Researcher: The target is a DUF2288 family protein from Oligoflexus: MSQNPELELRPKLAAEVDIAPWSALVRHFAFGRVYVVRPPWDILDAALALHRDDKAAVQEAMTQKRLEQPHDEEVQAWVTTNANFDVLVISPFVLIQVQNDRQT

The starting minibinder is: MISKRERFRRNLKRMALAIKEMKETGDFDPAFAAFHERVKREFDNATDADIEAYEREFERVFLGQ

Modeller: All structures and binding effects here are computed, not measured.

Researcher: What do the binder replacements A18->L and F32->M do?

Modeller: Predicted affinity decreases. In the parent, the best design so far, A18 on helix 1 grazes target V26 and A30, while F32 on helix 2 grazes target R27 and A30. The variant cannot be placed reliably. Leucine may crowd a tight space, but the two effects cannot be separated.

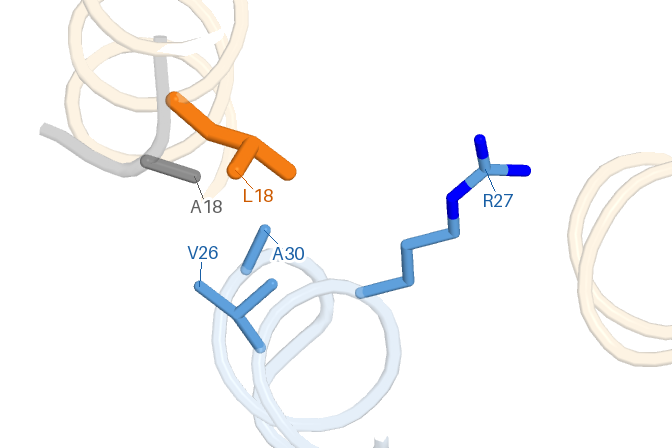
Binder A18->L near target V26, R27 and A30, with the old side chain gray, the new one orange and target residues blue. In every panel, a dashed line is a polar contact in that particular model; only those that persist from model to model count as bonds in the text.

Researcher: What about E55->M on helix 3?

Modeller: Predicted affinity is essentially unchanged, so the parent stays. Both side chains rest against target F31, suggesting that this contact uses their carbon atoms and does not need a charge.

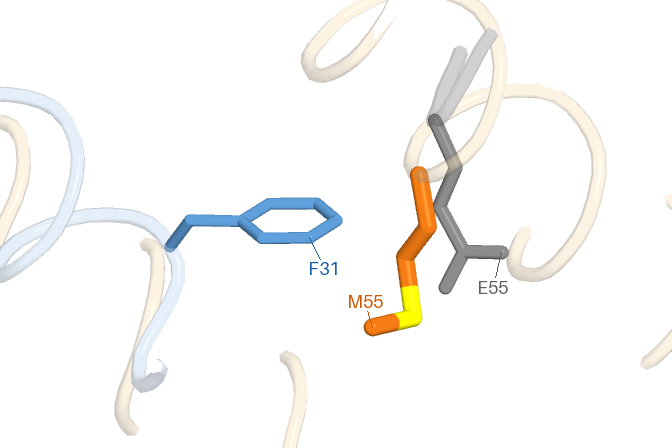
Binder E55->M beside target F31.

Researcher: And N11->W, E55->W and L63->Y together?

Modeller: They are predicted to impair binding. All three original residues meet target F31, with N11 hydrogen-bonding to its backbone and L63 also reaching target R27 and H28. No dependable binding arrangement emerges afterward, perhaps because the larger rings overcrowd this patch.

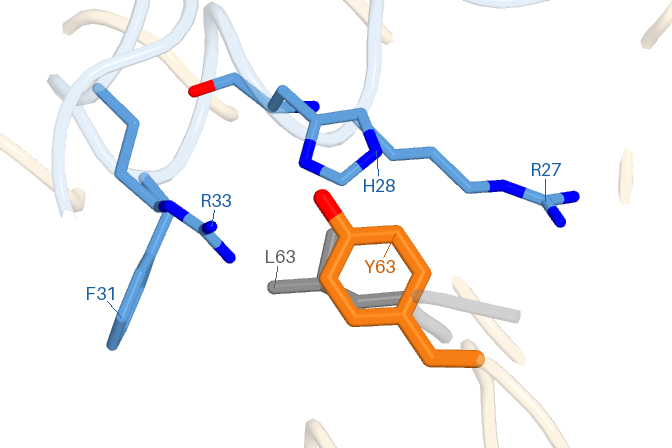
Binder L63->Y, laid onto the parent's pose, with target R27, H28, F31 and R33.

Researcher: How does V39->G fare?

Modeller: Predicted affinity decreases, and the binder's placement becomes uncertain. V39 has no lasting contact with the target, so contacts do not explain this. Flexible glycine may destabilize helix 2.

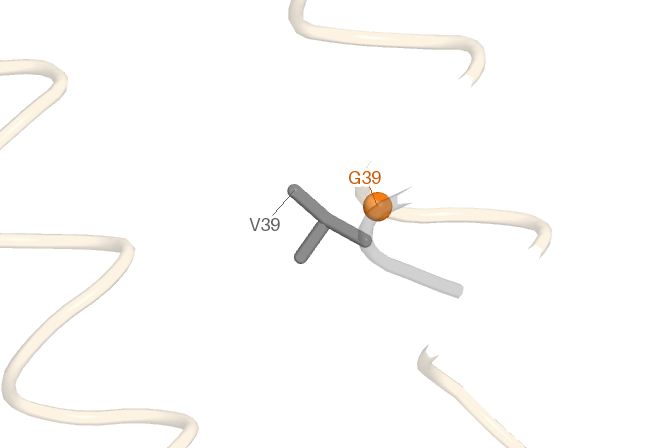
Binder V39->G, with no target residue close enough to draw.

Researcher: What happens with E24->Q and T25->L?

Modeller: Predicted affinity increases, and this design becomes the parent. Before, E24 has no steady partner and T25 only skims target V79. Now both positions lie against V79, L25 also reaches target S23, and binder M22 gains contact with target V26. Better coverage of this partly nonpolar surface probably helps, though neither replacement can be credited alone.

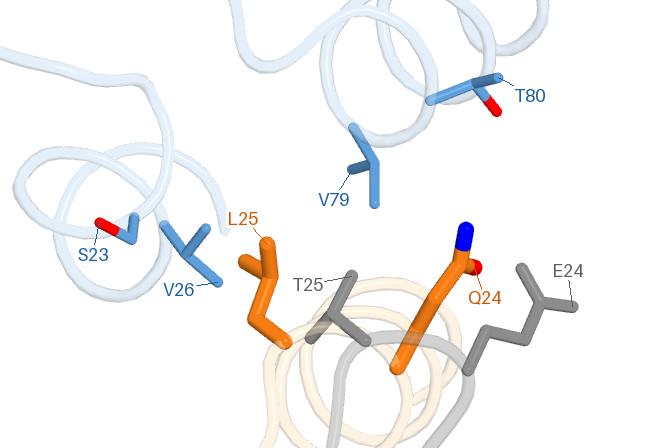
Binder T25->L and E24->Q with target S23, V26, V79 and T80.

Researcher: How about R14->E, E21->K and E55->D?

Modeller: Predicted affinity decreases sharply. In the parent, R14 lies along target F29, A30 and G32 and hydrogen-bonds to Q69. Binder E21 hydrogen-bonds to target W22 and touches V79, while binder E55 meets target F31. Two charge reversals and a shortened side chain could disrupt these contacts, but the new arrangement is too uncertain to tell.

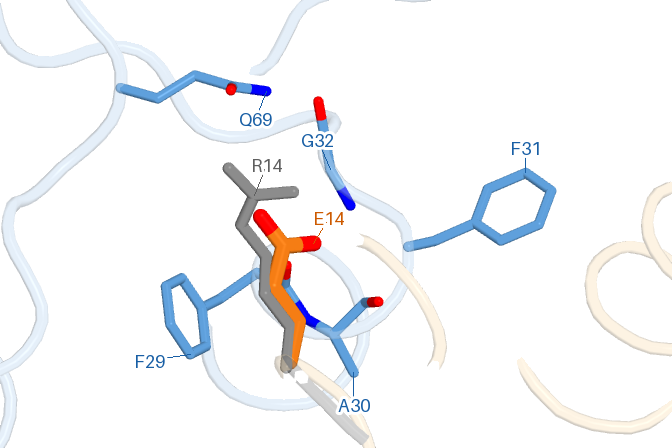
Binder R14->E, superimposed on the parent's pose, with target F29, A30, F31, G32 and Q69.

Researcher: And F62->N?

Modeller: It is predicted to impair binding. F62 only brushes target R27, yet the variant has no trustworthy placement. The ring may support the binder's own helices in a way that small, polar asparagine cannot.

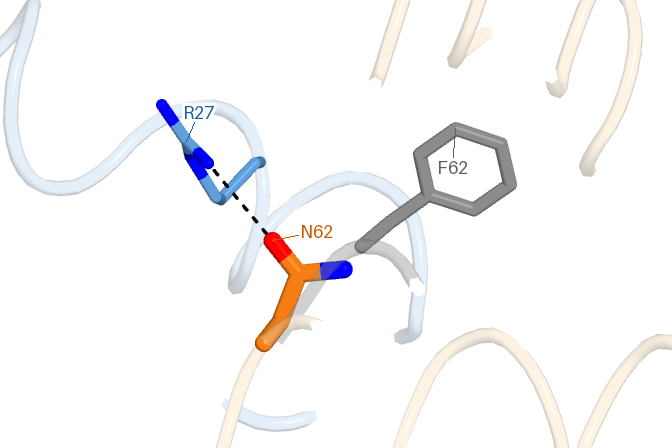
Binder F62->N near target R27.

Researcher: What comes of N11->L, F58->V and F62->G?

Modeller: A large decrease in predicted affinity, with no reliable complex. Leucine's side chain cannot make N11's hydrogen bond to the target F31 backbone, valine offers F31 less surface than F58 does, and glycine removes the ring near target R27. Any of these could contribute.

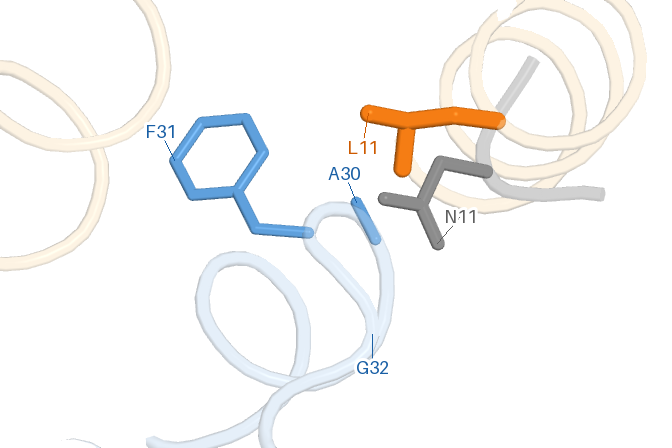
Binder N11->L with target A30, F31 and G32.

Researcher: What about M22->Q with L63->D?

Modeller: The pair is predicted to impair binding severely. M22 sits against target V26 and R27, and L63 against target R27, H28, F31 and R33. The new contacts are unresolved, but polar groups are probably more costly to bury here.

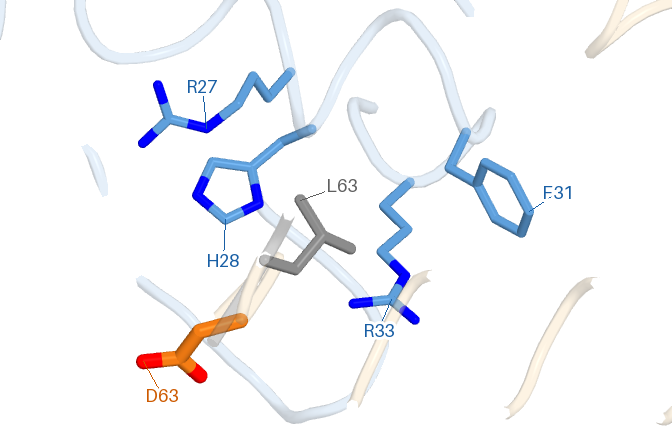
Binder L63->D with target R27, H28, F31 and R33.

Researcher: What does E21->L do?

Modeller: Predicted affinity increases greatly, making this the new parent. Leucine gives up glutamate's hydrogen bond to target W22 but nestles among target W22, V75, Q76 and V79. This largely hydrophobic patch apparently rewards burying a nonpolar side chain more than keeping that bond.

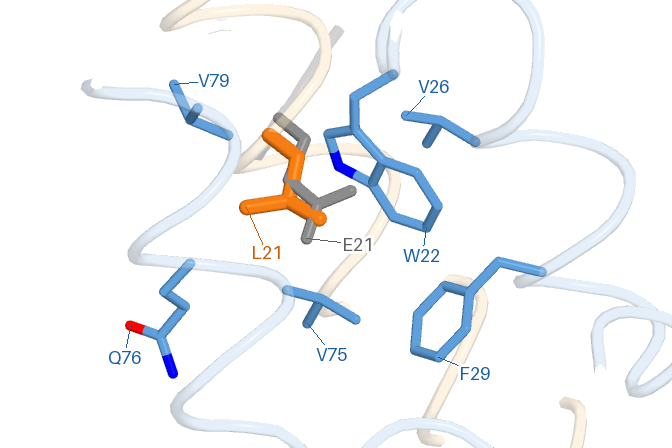
Binder E21->L with target W22, V26, F29, V75, Q76 and V79.

Researcher: And R14->K?

Modeller: Predicted affinity decreases steeply. Lysine keeps the charge, the contacts with target F29 and A30 and the hydrogen bond to Q69, but loses target G32. Elsewhere, binder L21 loses target W22, while binder A18 gains target A30. Arginine's broad, flat tip may fit better, although these modest shifts do not fully explain so large a drop.

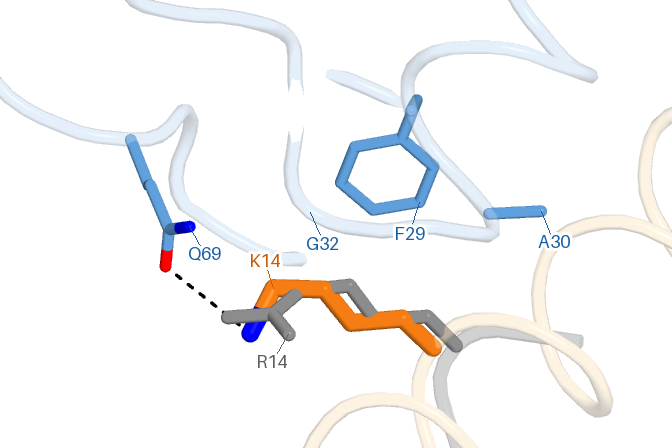
Binder R14->K with target F29, A30, G32 and Q69.

Researcher: How does F58->Y fare?

Modeller: It is predicted to improve binding and is carried forward. The ring still meets target F31 and now touches target R27, with a new hydrogen bond to the R27 backbone. Tyrosine's hydroxyl seems to add a polar anchor without sacrificing the aromatic contact.

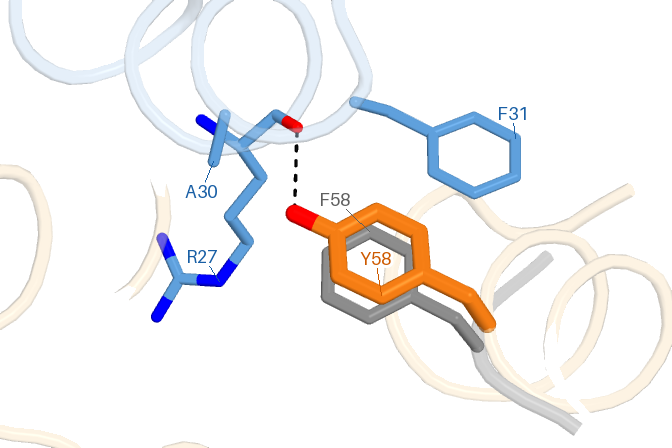
Binder F58->Y with target R27, A30 and F31.

Researcher: What about Q24->M, D29->Q and L63->T?

Modeller: Predicted affinity decreases greatly. In this parent, Q24 skims target V79, D29 forms a salt bridge with target R27, and L63 leans on target R27 and H28. The variant's position is uncertain, but neutral glutamine cannot keep the salt bridge and threonine offers less nonpolar surface, so both are plausible causes.

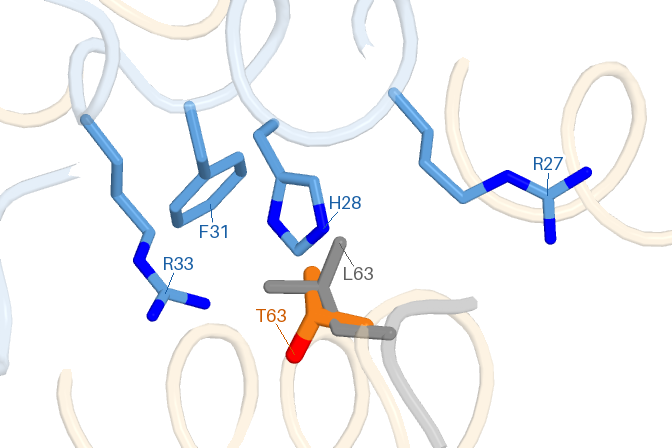
Binder L63->T with target R27, H28, F31 and R33.

Researcher: And L21->R?

Modeller: That is predicted to impair binding strongly. Of leucine's target partners, W22, V75, Q76 and V79, arginine keeps only Q76. Binder L17 also loses target Q76, and binder D27 loses its salt bridge to target R27. As with glutamate, a charged side chain seems to suit this patch less well than leucine.

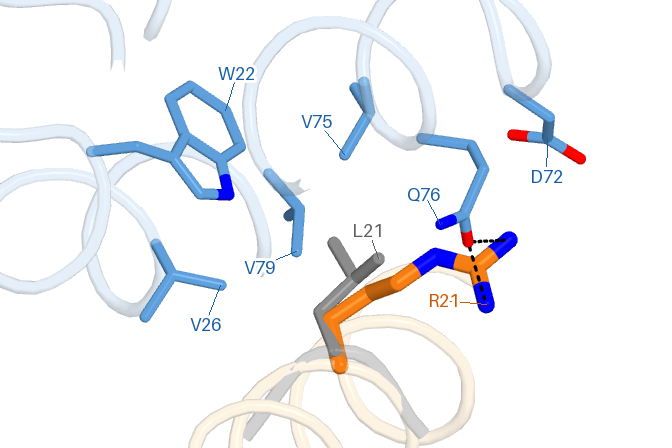
Binder L21->R with target W22, V26, D72, V75, Q76 and V79.

Researcher: What does L63->S do?

Modeller: Predicted affinity decreases sharply. Leucine's contacts with target R27 and H28 shrink to a glancing touch on H28. Binder N11 loses its hydrogen bond to target F31, and binder D27 its salt bridge. New contacts from binder F8 to target F31 and binder M15 to target A30 apparently cannot compensate.

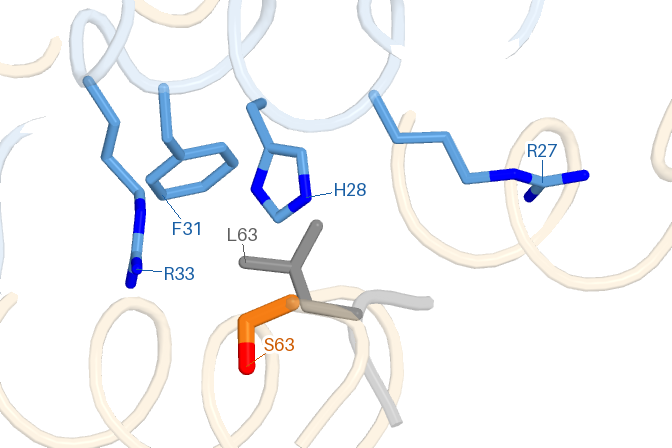
Binder L63->S with target R27, H28, F31 and R33.

Researcher: And L63->E?

Modeller: It is predicted to impair binding severely. Glutamate meets target R33 and forms a salt bridge with it, but leaves target R27 and H28, and binder F32 also loses R27. The charge pair seems a poor exchange for leucine's nonpolar contacts.

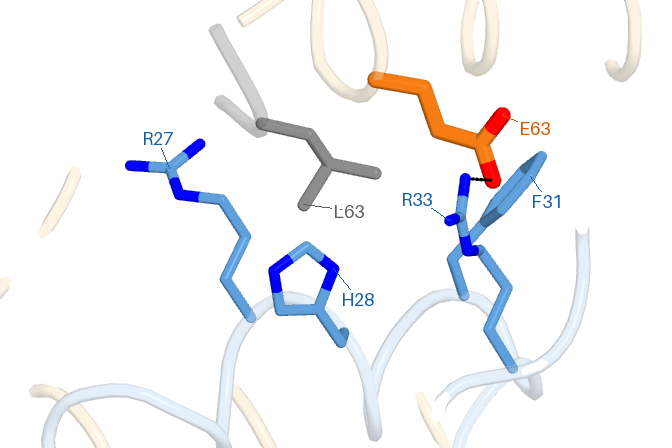
Binder L63->E with target R27, H28, F31 and R33.

Researcher: What happens with F8->M, L25->T and Q65->L?

Modeller: Predicted affinity increases, and all three are kept. M8 settles against target F31, whereas F8 has no steady partner in the parent. Restoring T25 trades contacts with target S23 and V79 for a light touch on V79, and L65 only grazes target R33, to which Q65 hydrogen-bonds.

Elsewhere, binder M15 gains target A30 and binder L63 gains target R33. Binder N11 loses its hydrogen bond, binder D27 its salt bridge, and binder L21 its contact with target V75. These mixed changes neither explain the gain clearly nor single out one replacement.

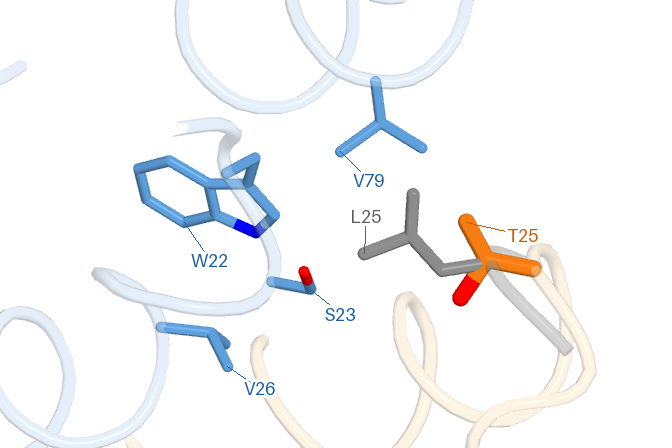
Binder L25->T with target W22, S23, V26 and V79.

Researcher: Which design is best overall?

Modeller: This one, with predicted affinity far above the start and a confidently modelled interface. It carries F8->M, E21->L, E24->Q, F58->Y and Q65->L: MISKRERMRRNLKRMALAIKLMKQTGDFDPAFAAFHERVKREFDNATDADIEAYEREYERVFLGL

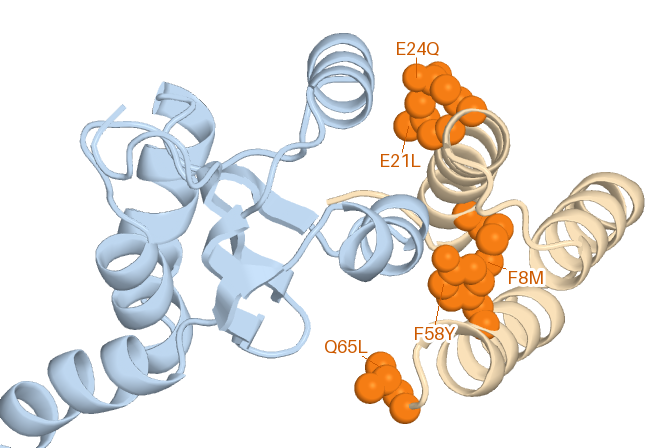
The final complex, with the target pale blue, the binder pale orange and side chains that differ from the start as orange spheres.

Researcher: What does this target want from a binder?

Modeller: The predictions favor leucine at binder position 21, against target Q76 and V79, and at 63, against target R27, H28 and R33. They prefer arginine to lysine at 14, where it finally hydrogen-bonds to the backbone of target F29 and A30. Tyrosine is favored at 58, touching target F31 while bonding to the R27 backbone.

Around these, binder M8, N11 and E55 flank target F31, with methionine also tolerated at 55. Binder M22, D29 and F32 engage target R27, though their individual contributions are not isolated.

The predictions argue against charge at 21, small polar or acidic residues at 63, and several added rings at once around target F31. They also favor keeping binder V39 and F62, which have little contact with the target but may support the fold.